Design review of a minibinder against a SnoaL-like domain

The binder covered a surface of helices, loops and strands on a SnoaL-like domain-containing protein from leotiomyceta, where hydrophobic side chains lay among polar groups and exposed backbone. All structures and effects on binding described here were computed, and none has been tested experimentally.

Target sequence: MGYNIESTEWPAIAMSTEAKTLIETFFTLMDDPSDGVGDKLADEIFTHDGILCGGLGVAVGTTEIRKCRQNAWDLIKIRRHVVKKVYVHDKDAMDLLLIGNAEMVLANEKSISGEFTARILFSNGIDQKKRIQTYQVWSDSAPMREALQAGSE

Starting binder, 92 residues: SPLEVPLENQEAFARRRAKNFKSPEQLEDAKKKLREFRAQAENAPPTEIEDIAEKLAKKFEKKYGKGTKAAKVAKKALKRLYKEIQALKFAF

Here is the predicted structure of the unmutated complex.
């Protein structure tokens, strides 16, 4: 159990261990600079037709999700997502919103921190395993834009 | 370096212009193309941005001359801008 969900405020509706583990694994992978993360996201976390919208971009389907992390660490040295609170829309806890905090250290050594909100829609895959069908984030991009620009020459 | 128009990479780019471009017109052409690239790339799928950037890099070489300081500086600014846009696509 890592830092991504260790202090998360979960909703009153009981969420399955499978769902909580999936959320933790997803954010652990998003914070992981190692090669192979795209394969795990595409093959283990998302459905075949999944949608990953992690900022200004969107990746749709296995092929795009596998590649979406290829530039993730060019200007970002460290990422740390913490899920603060989860709200569920439906009684089966398959459609949720979360409030999180992201900390980042950029390649130029500047640090930024800020809250984000995200929607996660789960779906059961053909193998009956729970997967993410949609991840969509909302955040203020201005701190990152400003921090990146300060390092330009 | 007098930066009168504060945009992300344009300020740093402007500081290098006096040494590296054959004319003010050539410098303004590079700045215009980088602004157009930013607008196009911010609205494009992440998988298409590399092709857009490669086409602009070749255009800088053709217009300014392969191996010139102007082409090198313009391509360096383009490479940085490409990385910044890609960082914003999947930041979270």
């Amino acid at each position: 159990m890592g830092y991504n969900i260790e202090s998360t405020e979960w909703p009153a509706i009981a969420m399955s261990t499978e769902a909580k583990t999936l959320i933790e694994t997803f954010f652990t992978l998003m914070d992981d600079p190692s090669d192979g993360v795209g394969d795990k996201l595409a093959d283990e976390i998302f459905t075949h037709d999944g949608i990953l919208c992690g900022g200004l971009g969107v990746a749709v389907g296995t092929t795009e999700i596998r590649k979406c992390r290829q530039n993730a660490w060019d200007l970002i040295k460290i990422r740390r997502h913490v899920v603060k609170k989860v709200y569920v829309h439906d009684k089966d806890a398959m459609d949720l919103l979360l409030i999180g905090n992201a900390e980042m250290v950029l390649a130029n050594e500047k640090s930024i921190s800020g809250e984000f909100t995200a929607r996660i829609l789960f779906s059961n895959g053909i193998d009956q395993k729970k997967r993410i069908q949609t991840y969509q984030v909302w955040s203020d991009s201005a701190p990152m834009r400003e921090a990146l620009q300060a390092g330009s020459e | 370096s007098p930066l009168e128009v504060p945009l992300e990479n344009q300020e740093a780019f402007a500081r290098r212009r006096a040494k590296n471009f054959k004319s003010p017109e050539q410098l303004e052409d590079a700045k215009k193309k980088l602004r157009e690239f930013r607008a196009q790339a911010e609205n494009a799928p992440p998988t298409e941005i590399e092709d857009i950037a490669e086409k602009l890099a070749k255009k800088f070489e053709k217009k300014y001359g392969k191996g010139t300081k102007a082409a090198k500086v313009a391509k360096k600014a383009l490479k940085r801008l490409y990385k910044e846009i890609q960082a914003l696509k999947f930041a979270f």

The starting design met the target mainly through its fourth helix and short tail. Each round altered the parent sequence, meaning the best design up to that point.

Round 1 changed binder Glu11 to Gln and Arg80 to Asp. Glu11 had no steady contact, while Arg80 lay against target Leu75 and hydrogen-bonded to the Leu148 backbone. The parent sequence was predicted to remain the better binder. Neither new residue engaged the target, and binder Glu84 lost Leu148. Aspartate probably lacked arginine's reach, though its effect was not isolated.

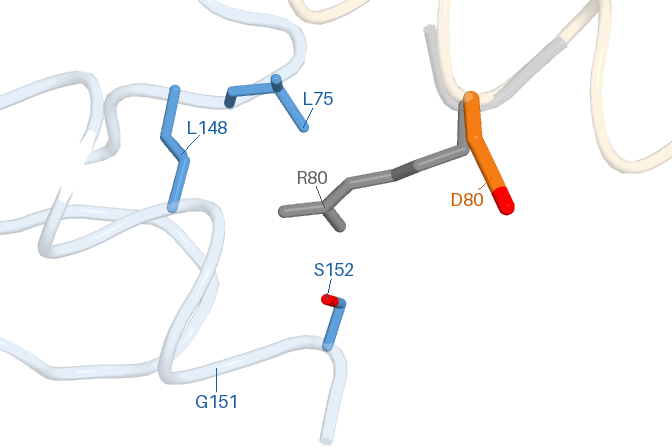
Arg80 to Asp near target Leu75, Leu148 and Ser152, with the old side chain gray, the new one orange and target residues blue. The close-ups each come from a single predicted structure, whose polar contacts are dashed; the description keeps to bonds found in a majority of the models.

Round 2 changed Ala91 to Ser in the tail. The alanine touched target Met144, and its backbone hydrogen-bonded to Gly54 and Arg79. The substitution probably left the binder binding less tightly. Serine only grazed these residues, and binder Leu88 lost its hold on target Leu56. A hydroxyl may have been poorly suited to a spot flanked by methionines.

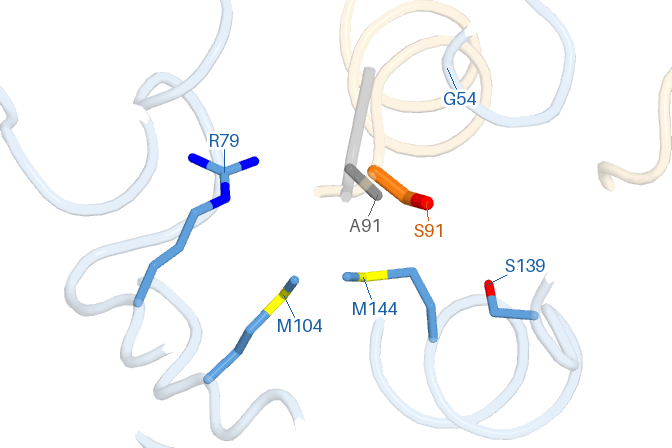
Ala91 to Ser beside target Gly54, Arg79, Met104 and Met144.

Round 3 changed Glu54, a third-helix residue with no steady target contact, to Asp. Predicted engagement was greatly enhanced, and this became the parent sequence. Asp54 made no steady contact either, but first-helix residues Pro2, Val5 and Asn9 now met target Leu56, Arg145 and Ser152, respectively. Target Arg145 lost both its salt bridge with binder Glu42 and its like-charged neighbor, Arg38. The benefit was presumably indirect, and the contacts did not show how it arose.

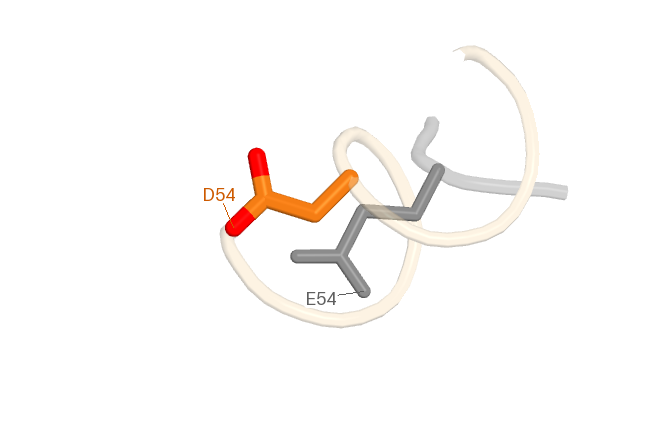
Glu54 to Asp, with no target residue close enough to draw.

Round 4 combined Arg17 to Met with Leu88 to Phe. Arg17 brushed target Glu153, while Leu88, in the fourth helix, rested on Met144 and Arg145. Versus the parent sequence, the pair was predicted to bind worse. Met17 made no steady contact. Phe88 added target Ser141 and Leu148, but binder Asn9 and Arg80 lost contacts. The larger ring may have disturbed neighboring packing, although either substitution could have been responsible.

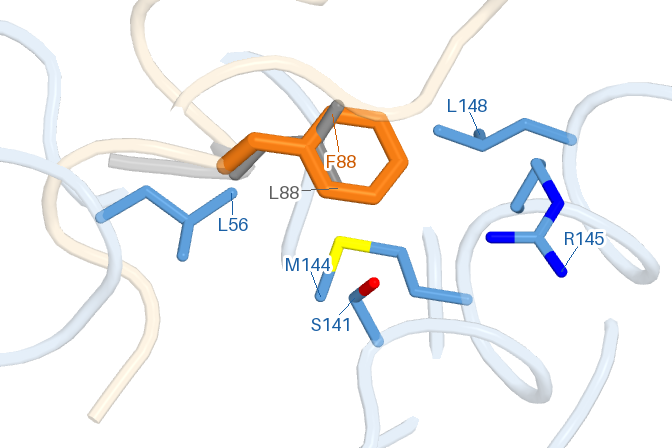
Leu88 to Phe among target Leu56, Ser141, Met144, Arg145 and Leu148.

Round 5 changed Tyr82 to Ser and Phe90 to Ala. Tyr82 hydrogen-bonded to target Asn71, and Phe90 lay across Gly57, Val58, Ala59 and Cys68. The variant fell far short of the parent sequence in predicted binding, and could not be placed reliably on the target. Removing both rings probably sacrificed too much packing.

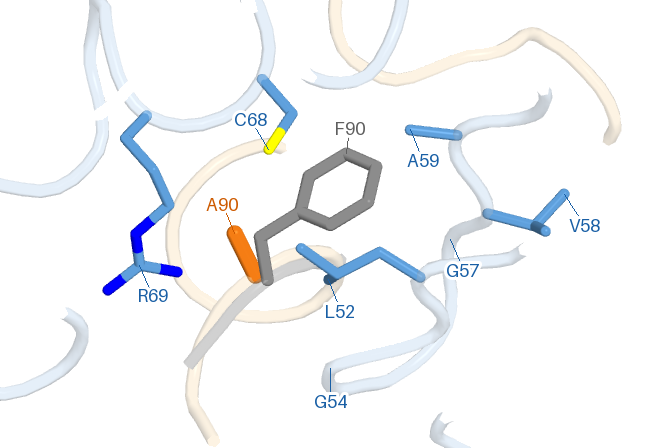
Phe90 to Ala near target Leu52, Gly57, Val58, Ala59 and Cys68.

Round 6 changed Glu50, which lightly touched target Lys67 and Asn71 from the third helix, to Gln. The result was a predicted inferior binder. Gln50 had no steady contact, and the first-helix contacts gained in round 3 disappeared. Attraction between the glutamate and Lys67 may have helped orient the binder.

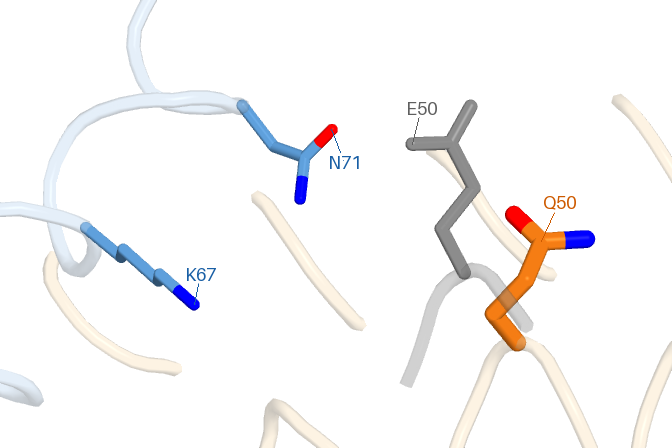
Glu50 to Gln near target Lys67 and Asn71.

Round 7 paired Arg80 to Ile with Leu88 to Asp, replacing residues that touched target Leu75 and the Met144–Arg145 patch, respectively. The parent sequence was expected to be much the better binder. No dependable complex emerged. A short, charged side chain against methionine was a plausible cause, but the substitutions were not separated.

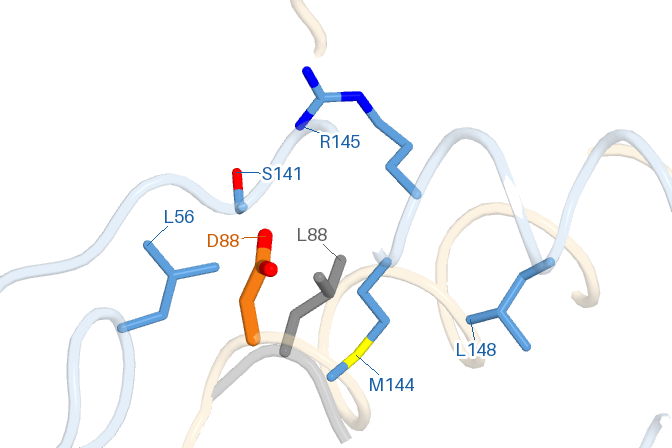
Leu88 to Asp near target Leu56, Met144, Arg145 and Leu148.

Round 8 changed Pro2 to Val and Phe13 to Tyr, first-helix residues that touched target Leu56 and Glu153, respectively. The pair probably left the binder binding about as tightly, and was not kept. Val2 met Met144 and Arg145, binder Leu3 took over Leu56, and Tyr13 made no steady contact. The helix seemed able to trade one set of contacts for another.

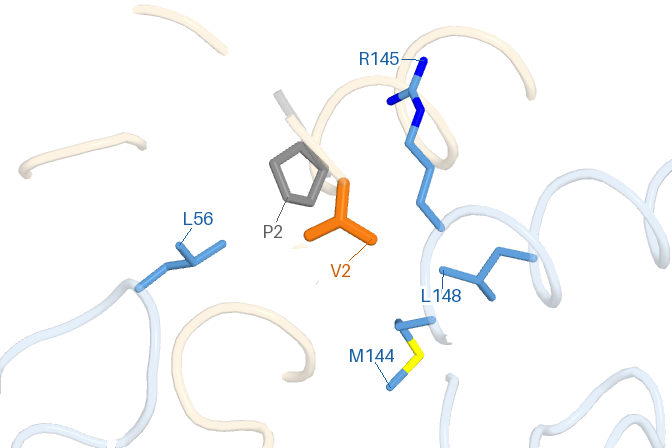
Pro2 to Val near target Leu56, Met144 and Arg145, with the old binder laid onto the new pose.

Round 9 changed Pro2 to Ala and Ala91 to Asp. Pro2 touched target Leu56, while Ala91 now rested on Met104 and retained its backbone bonds to Gly54 and Arg79. Predicted engagement was severely impaired. Ala2 still touched Leu56. Asp91 formed a salt bridge with Arg79 but lost the alanine's contacts, and backbone bonds from binder Leu88 and Lys89 were lost too. Together with round 2, this suggested that position 91 disfavored polar side chains, even with a countercharge available.

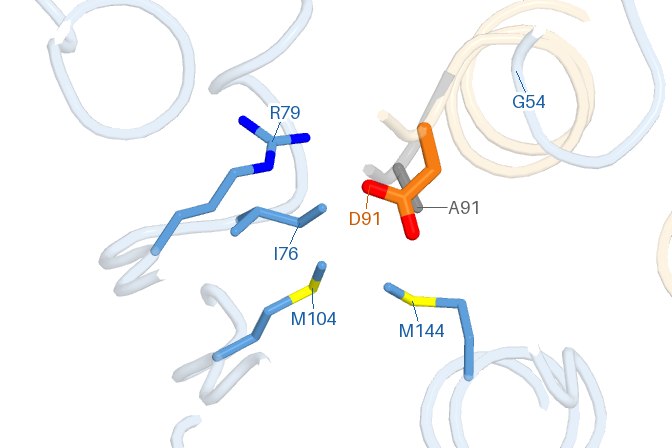
Asp replacing Ala91 near target Gly54, Arg79, Met104 and Met144.

Round 10 changed Leu88 to Arg and Lys89 to Val. Leu88 touched target Met144 and Arg145, and Lys89 lay along the Gly55–Gly57 loop, bonding backbone to backbone. Versus the parent sequence, predicted binding was far worse, and the model found no convincing placement. Arginine may have repelled Arg145, or branched valine may have fitted poorly along the loop.

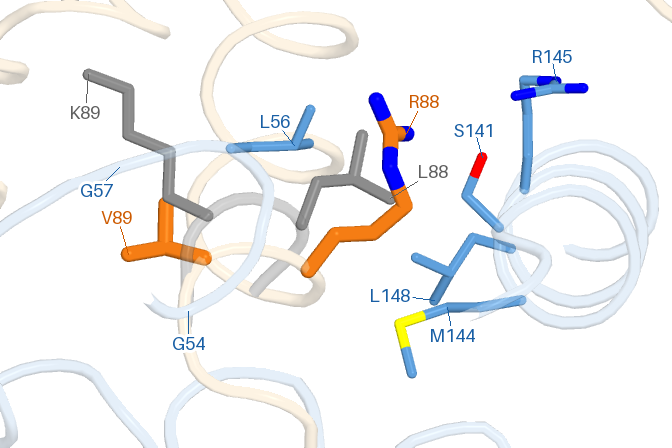
Leu88 to Arg and Lys89 to Val near target Leu56, Gly57, Met144 and Arg145.

Round 11 changed Lys33, a second-helix residue without steady target contact, to Tyr. The variant was predicted to perform like the parent sequence, which was retained. Tyr33 also stayed off the interface, the likely reason for its small effect. Elsewhere, binder Glu50 gained a salt bridge with target Lys67, and Arg80 left Leu75.

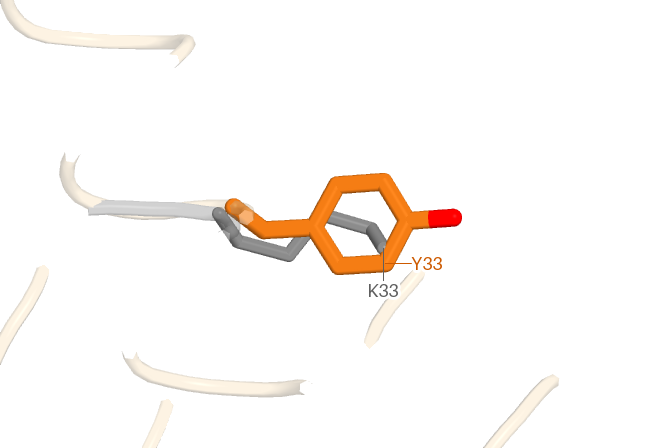
Lys33 to Tyr, with no target residue near enough to show.

Round 12 changed Arg16, which skimmed target Ser152 and Glu153, to Asn. This gave a roughly equivalent binder in the prediction and was not carried forward. Asn16 had no steady contact, suggesting that the arginine's glancing touch had contributed little.

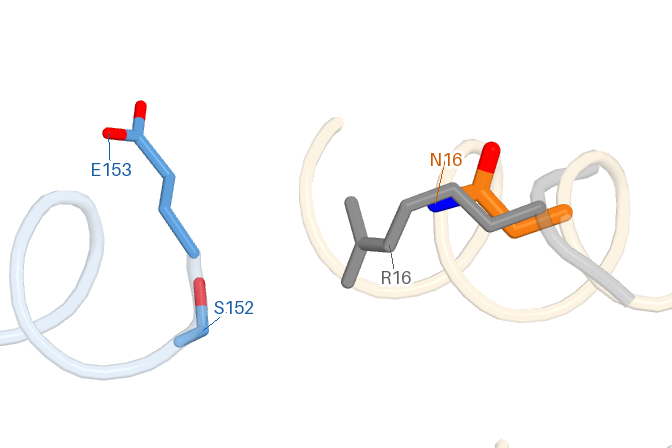
Arg16 to Asn near target Ser152 and Glu153.

Round 13 changed Lys76 to Ile and Lys89 to Asp. Lys76 had no steady contact, whereas Lys89 ran against target Leu56 and Gly57. The parent sequence was expected to bind far better, and the variant's position on the target was uncertain. Like valine, aspartate lacked the long aliphatic stem that lysine could lay along the loop, a possible explanation that no single substitution tested.

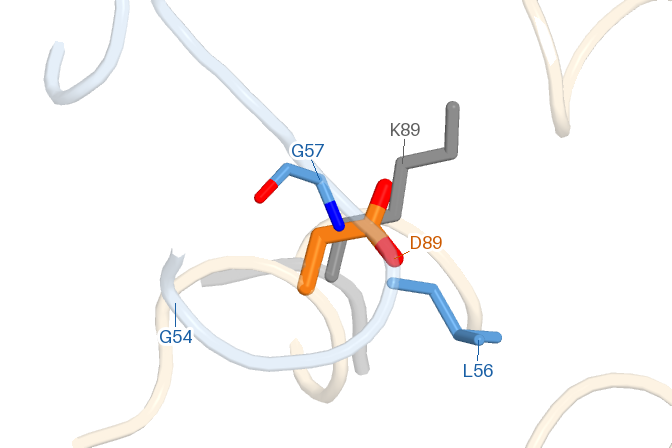
Lys89 to Asp beside target Gly54, Leu56 and Gly57.

Round 14 changed only Phe90, seated on target Gly57, Val58, Ala59 and Cys68, to Leu. This probably left the binder binding far less tightly. Leu90 kept Cys68 but otherwise met Asn71 and Ala72, and binder Pro46 lost Ala59, Glu64 and Cys68. The site apparently needed a broad, flat ring, consistent with round 5.

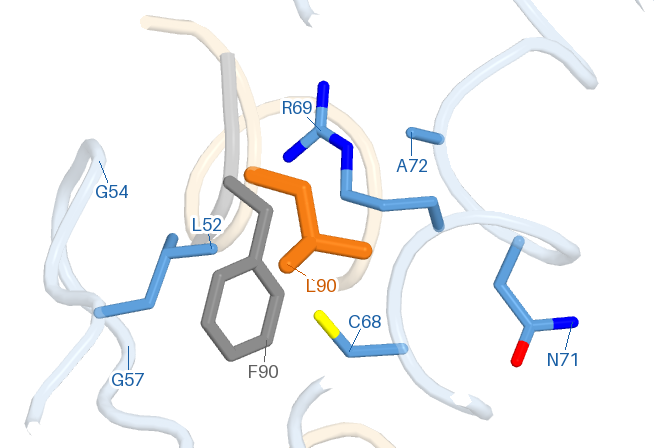
Phe90 to Leu among target Gly57, Cys68, Asn71 and Ala72.

Round 15 combined Lys33 to Tyr with Phe92 to Val. Lys33 was off the interface. The terminal Phe92 nestled among target Ala102, Met104, Phe116, Val137 and Ser139, with backbone bonds to Gly54, His81 and Tyr135. Predicted engagement was roughly preserved, and the parent sequence stayed. Tyr33 again made no steady contact, while Val92 touched Met30 and Val137 and bonded through its backbone to Arg69 and Arg79. This alternative seating may have compensated for the missing ring.

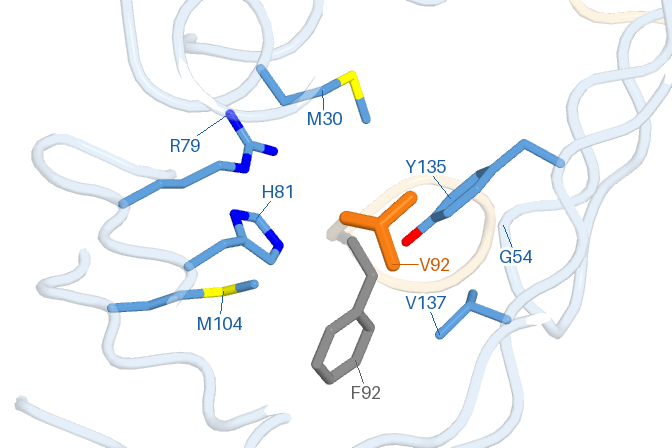
Phe92 to Val among target Met30, Arg79, His81, Tyr135 and Val137.

Round 16 changed the same Phe92 to Leu, with no accompanying substitution. Versus the parent sequence, it was predicted to bind far worse. Leu92 still touched target Met104, Phe116 and Val137, but lost the backbone bonds without gaining those valine had found. First-helix contacts also fell away. Since the smaller valine had been tolerated, anchoring the terminal backbone perhaps mattered more than size.

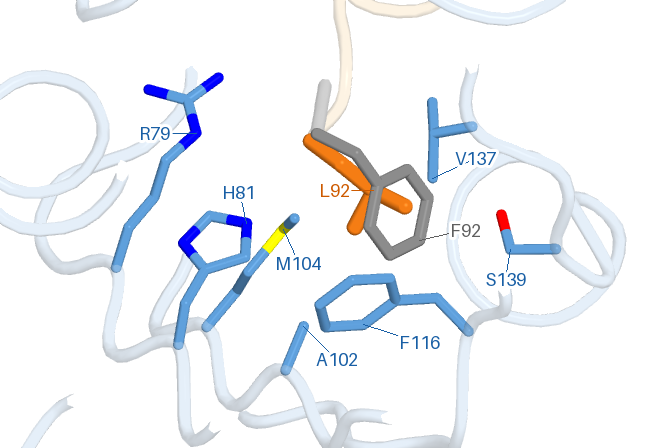
Phe92 to Leu near target His81, Met104, Phe116 and Val137.

Round 17 changed Lys76 to Arg and Arg80 to Pro in the fourth helix, where only Arg80 of the two steadily touched the target, at Leu75. The variant greatly underperformed the parent sequence in predicted binding. Neither new residue made steady contact, and the binder shifted, losing first-helix contacts. Proline, which cannot donate a backbone hydrogen bond, may have distorted the helix.

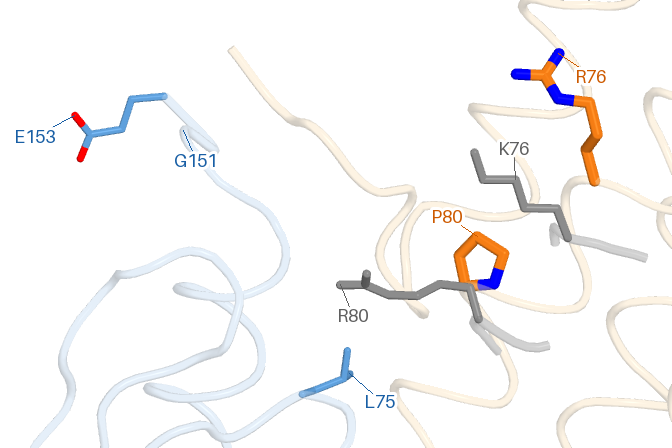
Arg80 to Pro and Lys76 to Arg near target Leu75, Gly151 and Glu153.

Round 18 changed Pro6 to Leu in the first helix and Arg38 to His in the second. Neither had a steady target contact in the parent sequence. The pair gave a predicted superior binder and was kept. His38 stayed off the interface, while Leu6 settled against target Leu75 and Leu148, and binder Val5 also reached Leu148. Covering these leucines plausibly helped, though the gain could not be assigned to either substitution alone.

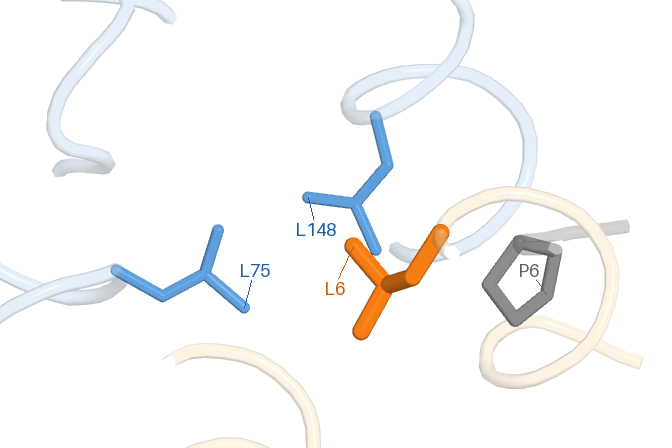
Pro6 to Leu beside target Leu75 and Leu148.

The best design carried Glu54 to Asp, Pro6 to Leu and Arg38 to His. It was predicted to bind far better than the start, with a confidently modeled interface.

Final binder: SPLEVLLENQEAFARRRAKNFKSPEQLEDAKKKLREFHAQAENAPPTEIEDIADKLAKKFEKKYGKGTKAAKVAKKALKRLYKEIQALKFAF

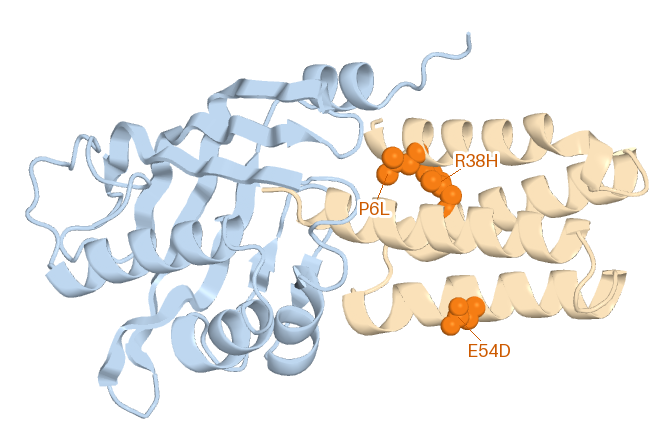
The final complex, with the target pale blue, the binder pale orange and side chains differing from the start as orange spheres.

Overall, the predictions favored an interface centered on binder positions 88 to 92, with backbone hydrogen bonds to the target. Phe90 needed its aromatic ring against target Gly57–Ala59 and Cys68, and position 91 favored small, nonpolar alanine beside Met104. Position 92 accepted Phe or, differently seated, Val, but not Leu. On evidence from paired substitutions only, Leu suited position 88 against target Met144, and Lys suited position 89 along Leu56 and Gly57.

Around that core, the predictions favored nonpolar first-helix residues over target Leu75 and Leu148, Glu50 near target Lys67, and Asp at binder position 54. They argued against polar residues at 91 and, less certainly, against charge or extra bulk at 88, short side chains at 89, and replacing Arg80, particularly with proline.